# Substitutions in a nanobody against a DUF6998 domain-containing protein

The target was a DUF6998 domain-containing protein from the Bacillus cereus group.

Target sequence: MLSEEDYDNMTVAEGLEHYSRLMKMFRKKGVIRTNMLVGDMGEYIAVEHYNATSSLPNLRLVEIGAKDIDAISDTNERYSIKASSGSATGIFKGLNPPNSNLPEGKKFEYAIVVLFNDDMKLRAIYEFDWQSFLEVKLWSNTHTAWYINISEKSKRKSKIIYER

Starting nanobody, numbered sequentially along the chain: QVQLQESGGGLVQAGGSLRLSCAASGYSIDDFAMGWYRQAPGKEREFVAAIIFWDVTSYADSVKGRFTISRDNAKNTVYLQMNSLKPEDTAVYYCAARLYGERGFYYWGQGTQVTVSS

Predicted structure:
């Protein structure tokens, strides 16, 4: 068993590796019946990847509980970051439903979609500007909200930031 | 403080290959986004490649397909394999490290010269 000191001395990379292995084991044993939550991991790796890549803007995560956005660039562009272990994201809140007569105000300048494989390793990162997001978003009747599904069609509307 | 020492530079003919190494000391490279930058005479330092945890990599467009960044955590070392070198790749190459969670603050090595002759 690892001690508290062992955990305190762990690198982020070591911790993520242990976390991924535990989630895989829980899924294999049936403890987790739904998809694993990858949201925080997706936000973290997207921000670190952008910040390591000179041609991309530097991002910082916003405070927990902020509405509708997850990160802000040094030039104050607003980013929504969604992650998935499949091809479909979680929902984007605060948007008008289909056929609404209400004006749709811009909620963010960019959406980032982070995909993980079954081993909880990074598979891809895609960026959609607001217009491209509006073109690719799909309605979920079950969740009564919009989401993105990554397909060959929607990828053509994105900037490909990373693919394994 | 992490200290970075580059090696492996030299003179090479166009079309040739070199492998740069960056040995880190003082801290584990596991805590850092690691990268390579270069600066040609009279030009600004430019991004070449980066690697973060899970070996997620990124590259400048000018080097994609020719250069490969990698790391060996056991040796606390980052590498840049440079293939199909062009005279335009002539520069001083710098290893850089940024602690995860920090923005825009890098520790730098002293650099190693790469010269590609035609």
């Amino acid at each position: 068993m690892l001690s508290e000191e062992d955990y305190d001395n762990m690198t982020v990379a070591e911790g993520l590796e242990h976390y991924s292995r535990l989630m895989k084991m829980f899924r294999k044993k049936g403890v987790i019946r739904t998809n694993m939550l990858v949201g925080d991991m997706g936000e973290y790796i997207a921000v670190e990847h952008y910040n390591a890549t000179s041609s991309l803007p530097n991002l910082r995560l916003v405070e927990i509980g902020a509405k509708d956005i997850d990160a802000i660039s040094d030039t104050n562009e607003r980013y929504s970051i969604k992650a998935s272990s499949g091809s479909a994201t979680g929902i984007f809140k605060g948007l008008n439903p289909p056929n609404s007569n209400l004006p749709e105000g811009k909620k963010f300048e960019y959406a980032i979609v982070v995909l993980f494989n079954d081993d909880m390793k990074l598979r891809a990162i895609y960026e959609f500007d607001w217009q491209s997001f509006l073109e690719v978003k799909l309605w979920s009747n079950t969740h009564t909200a919009w989401y993105i599904n990554i397909s060959e069609k929607s990828k053509r509307k994105s900037k490909i930031i990373y693919e394994r | 403080q992490v200290q970075l020492q580059e090696s492996g530079g030299g003179l090479v003919q166009a079309g040739g290959s070199l492998r740069l190494s960056c040995a880190a000391s003082g801290y584990s490279i596991d805590d850092f986004a690691m990268g390579w930058y270069r600066q040609a005479p009279g030009k600004e330092r430019e991004f070449v490649a980066a690697i973060i945890f899970w070996d997620v990599t990124s590259y400048a467009d000018s080097v994609k397909g020719r250069f490969t960044i990698s790391r060996d955590n056991a040796k606390n070392t980052v590498y840049l394999q440079m293939n199909s070198l062009k005279p335009e790749d002539t520069a001083v190459y710098y290893c850089a490290a940024r602690l995860y969670g920090e923005r825009g603050f890098y520790y730098w090595g002293q650099g190693t010269q790469v010269t590609v002759s035609s």

All structures and binding outcomes here were predicted, and no affinity measurement supports them.

## G101N

In the presence of G101N, predicted binding appeared diminished, and the starting design remained the incumbent. G101, in the binder's CDR3, had made a backbone hydrogen bond to target E48. The variant could not be placed reliably, perhaps because asparagine restricted the loop in this sequence context.

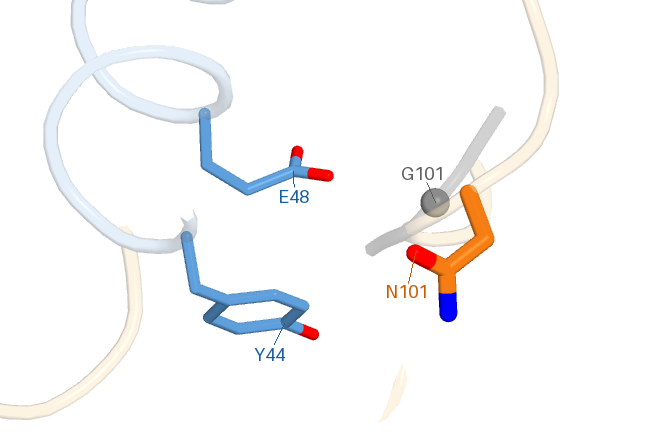
G101N near target Y44 and E48, with the old side chain gray, the new one orange and target residues blue. These views use one predicted model apiece and draw its polar contacts as dashes; only those that persist from model to model count as bonds in the text.

## V56I

Modeling suggested that, upon V56I, the binder gained affinity, and this design became the incumbent. Both side chains at this CDR2 position rested against target H49, L122 and Y162. Isoleucine's extra carbon probably filled the largely hydrophobic patch more completely.

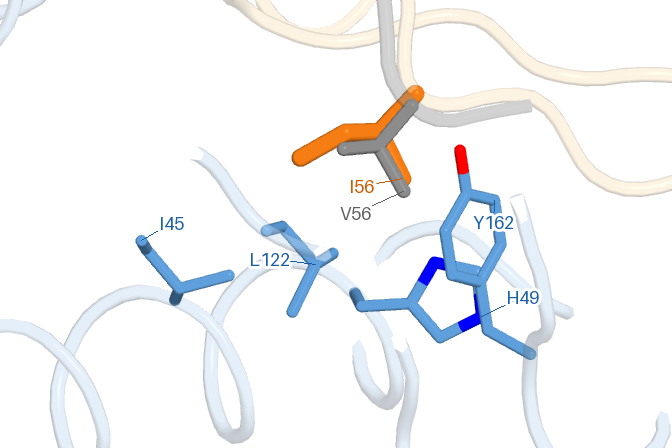
V56I with target I45, H49, L122 and Y162.

## D30N/I56M

D30N/I56M was worth a look because it greatly impaired predicted binding. The design was dropped, having yielded no dependable complex. D30N removed a CDR1 charge near the like-charged target E14, but altered a hydrogen bond partner of target T11. I56M replaced a branched side chain with a flexible one. Either could have been responsible.

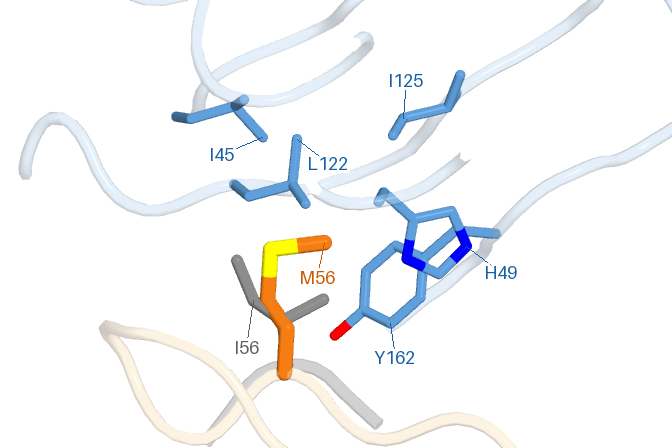
I56M with target H49, L122 and Y162.

## T57D/G101S

In silico, the T57D/G101S variant's affinity was on par with the incumbent's, and it was not adopted. Binder position 57 only grazed target H49 and Y162 before and after. S101 lost the backbone hydrogen bond to target E48, and binder R103 stopped packing against target R60, at little apparent net cost.

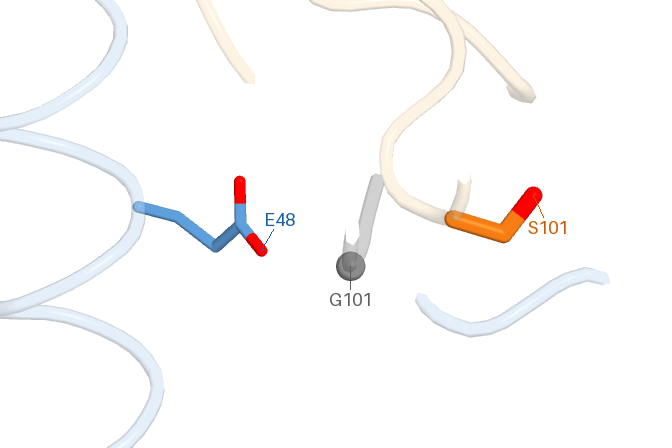
G101S beside target E48.

## T57A/F105Y

Variant T57A/F105Y was annotated as affinity-enhancing by prediction and became the incumbent. A57 still only brushed target H49 and Y162, and neither aromatic residue at CDR3 position 105 touched the target consistently. The contacts did not explain the gain.

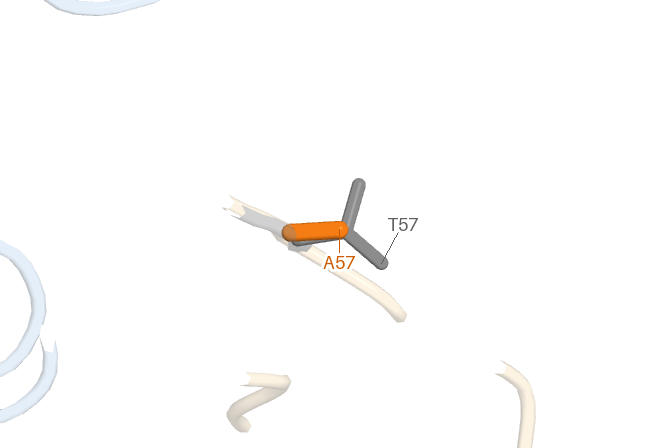
T57A, with no target residue close enough to be drawn.

## D30L/F53Y

D30L/F53Y made predicted binding much weaker and was discarded. No binding mode could be assigned with confidence. Leucine could not reproduce binder D30's hydrogen bond to target T11. F53, in CDR2, had nestled among target A13, L16, Y44, I45 and E48, a mostly nonpolar site where a hydroxyl might have been costly to bury.

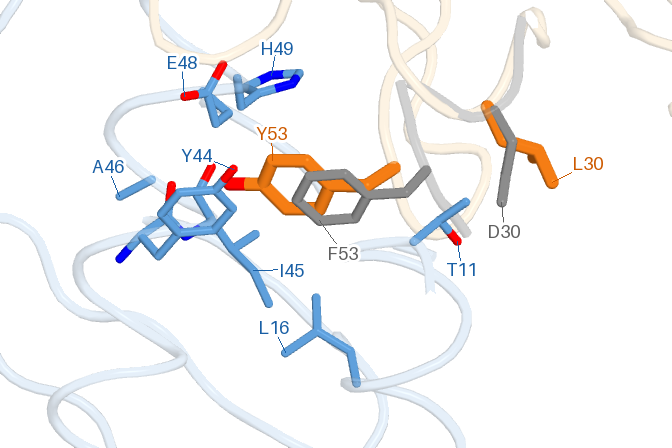
F53Y and D30L overlaid on the earlier design's pose, with target T11, L16, Y44, I45 and E48.

## I52V/R98K/R103I/Y106D

In the presence of I52V/R98K/R103I/Y106D, modeled binding appeared diminished, so the incumbent stood. In CDR2, the shorter V52 largely gave up isoleucine's packing against target E48 and H49. In CDR3, K98 preserved the salt bridge to target E48, whereas I103 traded a salt bridge to target D74 for contact with target N58. Binder D106 lost tyrosine's light touch on target N51 and A52, although binder Y105 now reached A52. The lost packing and charge pair plausibly outweighed the new contacts.

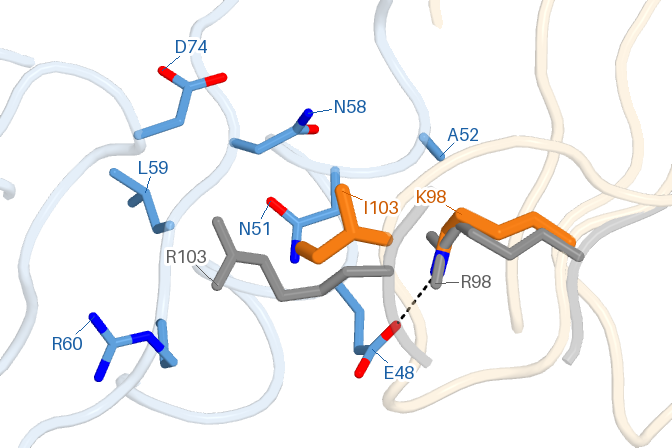
R103I and R98K with target E48, N51, N58, R60 and D74.

## R98V

Modeling suggested that, upon R98V, the binder lost much of its affinity, and the substitution was rejected. Binder R98 had formed a salt bridge with target E48 and lain against target N51. Valine, short and uncharged, made no lasting contact, suggesting that this position needed both reach and positive charge.

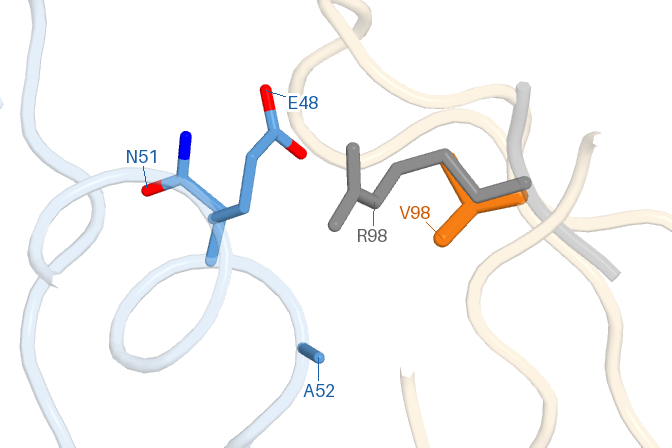
R98V with target E48, N51 and A52.

## A50I/R98M

A50I/R98M merited a look because it severely impaired predicted binding. It gave no trustworthy complex and was set aside. Methionine offered length at binder position 98 but no charge to pair with target E48. In CDR2, A50 already touched target A52, so isoleucine may also have crowded the interface.

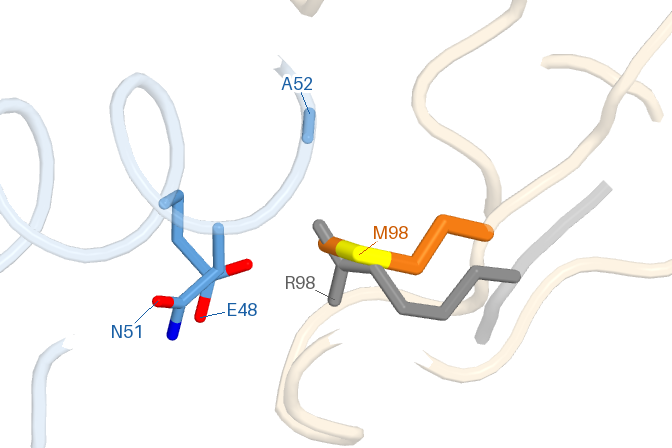
R98M with target E48, N51 and A52.

## D31E/F53Y

In silico, the D31E/F53Y variant's affinity declined sharply relative to the incumbent's, which kept its place. The variant's orientation was uncertain. Binder D31 had only skimmed target T11, and glutamate kept its charge. Suspicion therefore fell on the hydroxyl at the closely packed binder position 53, although that change was not isolated.

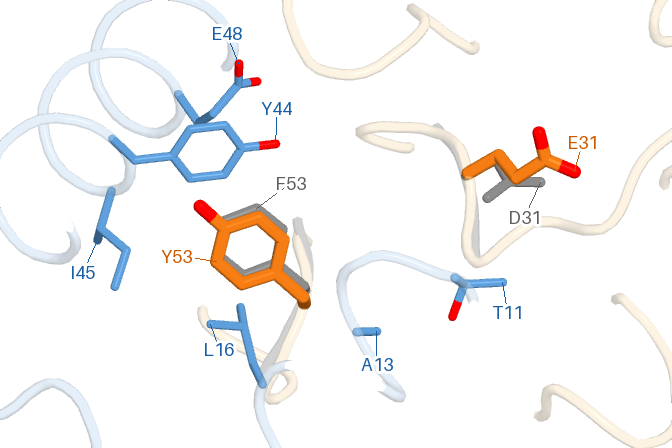
F53Y and D31E with target T11, L16, Y44, I45 and E48.

## S58V

Variant S58V was annotated as strongly affinity-lowering by prediction and was not kept. In CDR2, S58 had sat against target T53 and hydrogen-bonded to it. Valine removed the hydroxyl and added a branched, nonpolar group that may not have fitted. With no reliable complex, the cause remained unresolved.

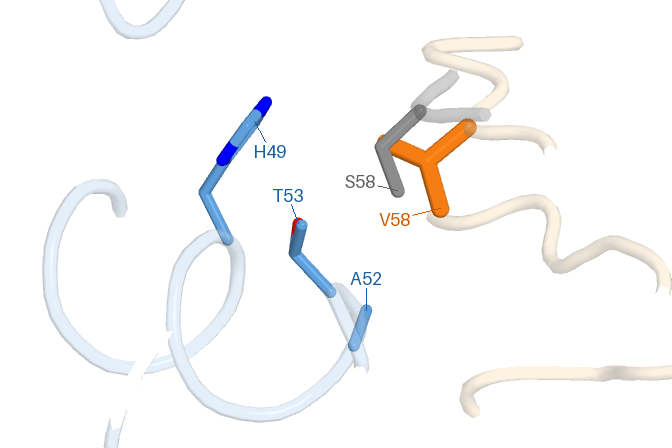
S58V with target H49, A52 and T53.

## A33F/F53L/I56M/A57V

A33F/F53L/I56M/A57V made predicted binding far weaker, left the binder without a credible placement and was discarded. Binder A33, in CDR1, and A57 had been small residues with marginal contacts, and both were enlarged. F53L removed the ring lying against target L16, Y44 and I45, while I56M reshaped the contact with target L122 and Y162. Their effects could not be separated.

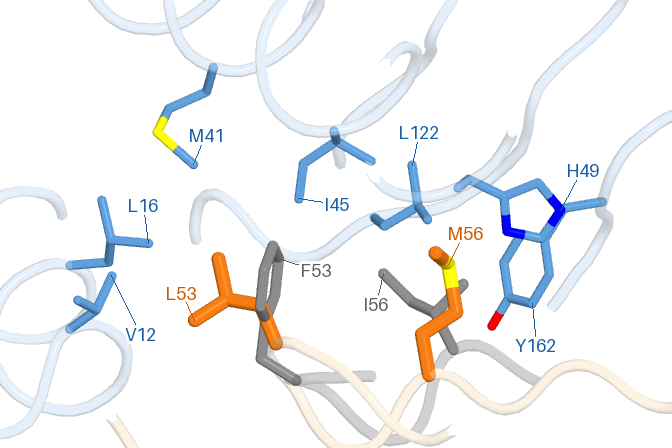
F53L and I56M with target L16, I45, H49, L122 and Y162.

## S58G/R98K

In the presence of S58G/R98K, predicted binding appeared enhanced, and this design became the incumbent. Binder G58 gave up the hydrogen bond to target T53, while K98 kept the salt bridge to target E48 and added packing against target A52. Elsewhere in the binder, framework Y37 gained a hydrogen bond to target S54, and Y105 met target A52. Smaller side chains may have let the surfaces settle closer. Since the T53 hydrogen bond proved dispensable here, bulk seemed the likelier problem with S58V.

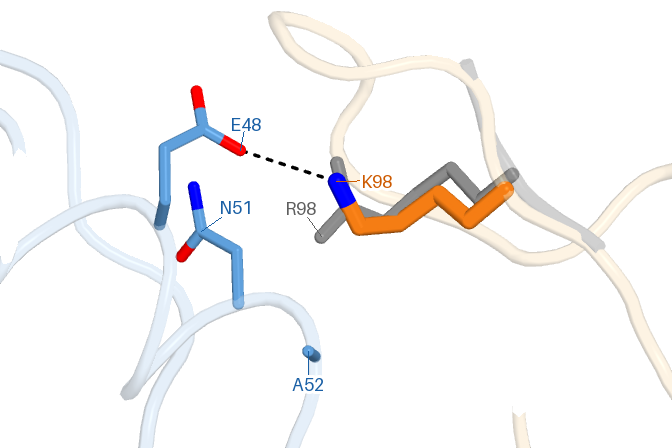
R98K with target E48, N51 and A52.

## F32Y/G101N/G104T/Y106G

Modeling suggested that, upon F32Y/G101N/G104T/Y106G, the binder gained affinity, making this design the incumbent. Binder N101 retained the backbone hydrogen bond to target E48 and added a hydrogen bond to target Y44. Binder T104 grazed target N58, while positions 32 and 106 had no persistent contact before or after. G101N alone had fared worse in the starting design, so any benefit probably depended on accompanying or intervening substitutions.

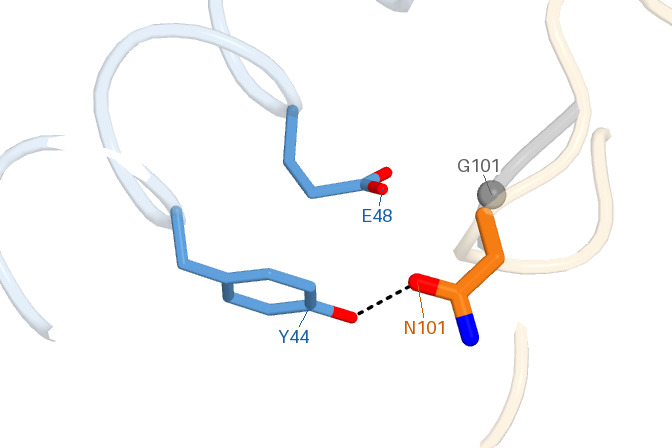
G101N with target Y44 and E48.

## I52D/F53Y

I52D/F53Y was worth examining because it greatly impaired predicted binding. It produced no convincing complex and was rejected. Binder I52 had lain against target E48 and H49, so aspartate would have brought like charges together. F53Y again added polarity at a mostly hydrophobic site, which now included target V12.

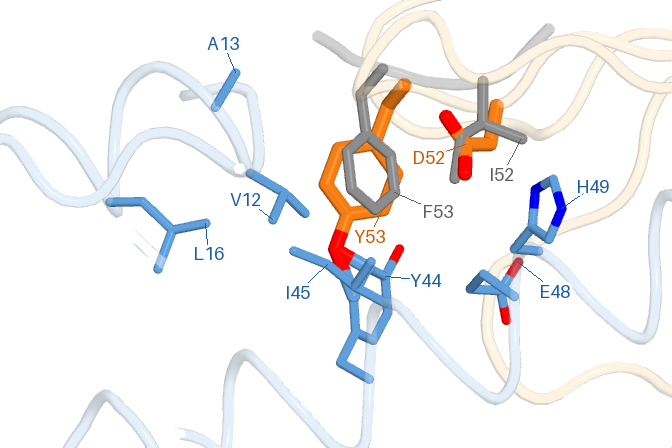
F53Y and I52D with target V12, L16, I45, E48 and H49.

## I56F/A57N/Y59H/Y100L

In silico, the I56F/A57N/Y59H/Y100L variant's affinity fell far below the incumbent's, and it was dropped. Its position on the target was unresolved. Phenylalanine may have been too large for the site binder I56 occupied beside target H49, L122 and Y162. Y100L removed a CDR3 ring resting on target E48, while binder A57 and Y59 had been peripheral. No single cause could be identified.

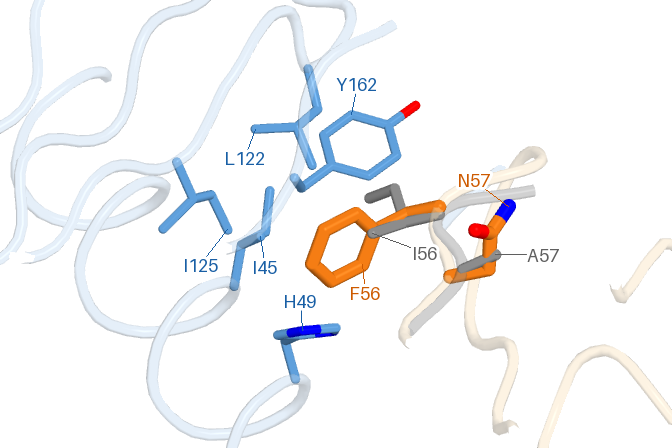
I56F and A57N with target H49, L122 and Y162.

## I52N

Variant I52N was annotated as strongly affinity-lowering by prediction and was not carried forward. Replacing the isoleucine against target E48 and H49 with a neutral amide was enough to leave no reliable complex. Binder position 52 apparently needed nonpolar bulk, consistent with the poorer designs containing valine or aspartate there.

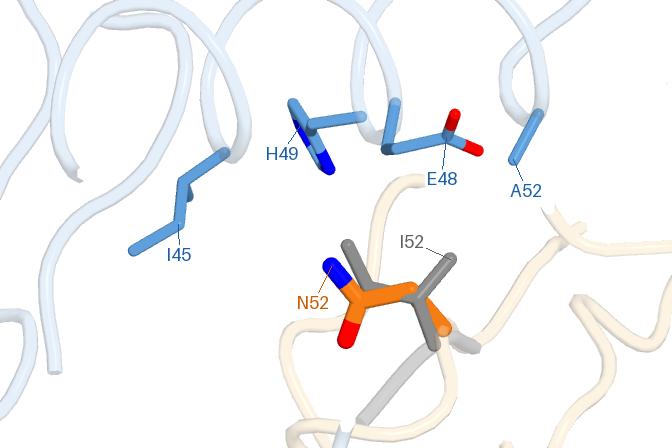
I52N overlaid on the earlier design's pose, with target I45, E48, H49 and A52.

## F53D/W54Y

F53D/W54Y made predicted binding much weaker, with no well-defined complex, and the incumbent stood. Aspartate would have put a negative charge in binder F53's hydrophobic site, close to target E48. Tyrosine offered less surface than binder W54, which had covered target L16, I45 and K121. Both changes could have contributed.

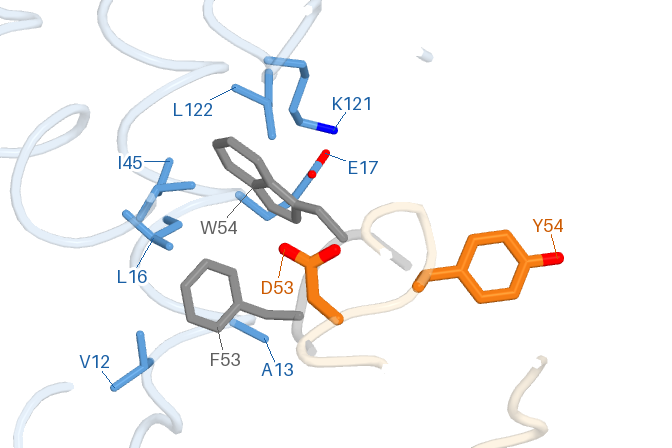
W54Y and F53D overlaid on the earlier design's pose, with target V12, L16, I45 and K121.

## The final design

The best design carried F32Y/V56I/T57A/S58G/R98K/G101N/G104T/F105Y/Y106G. It was predicted to bind far better than the starting nanobody, through a confidently modeled interface.

Final sequence: QVQLQESGGGLVQAGGSLRLSCAASGYSIDDYAMGWYRQAPGKEREFVAAIIFWDIAGYADSVKGRFTISRDNAKNTVYLQMNSLKPEDTAVYYCAAKLYNERTYGYWGQGTQVTVSS

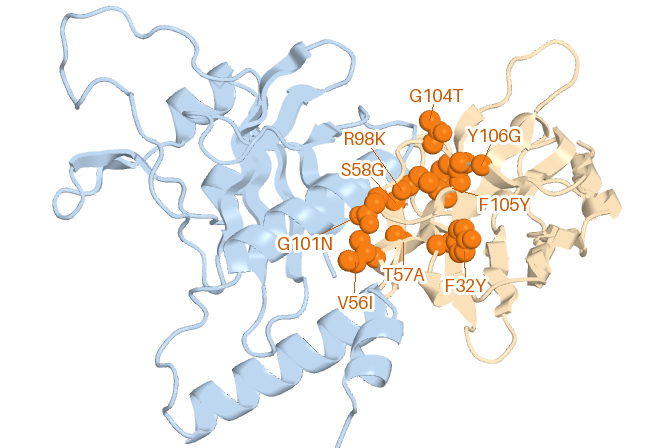
The final complex, with the target pale blue, the binder pale orange and side chains that differ from the start as orange spheres.

## What the target wanted from a binder

The predictions favored a hydrophobic CDR2, with I52 against target E48 and H49, F53 and W54 over target L16 and I45, and I56 against target H49, L122 and Y162. Every design that replaced F53 fared far worse, although all carried other substitutions. Binder position 58 appeared to need a small side chain.

In CDR3, they favored a long, positively charged residue at position 98, paired with target E48. Binder Y100 and N101 also engaged E48, with asparagine suitable only in some contexts. Supporting polar contacts linked binder R103 to target D74, binder D30 to target T11, binder Y37 to target S54, and binder Y105 to the backbone of target A52.

The predictions argued against polar residues at binder positions 52 and 53, branched bulk at 58 and loss of charge at 98. Less conclusively, they also disfavored methionine or phenylalanine at 56.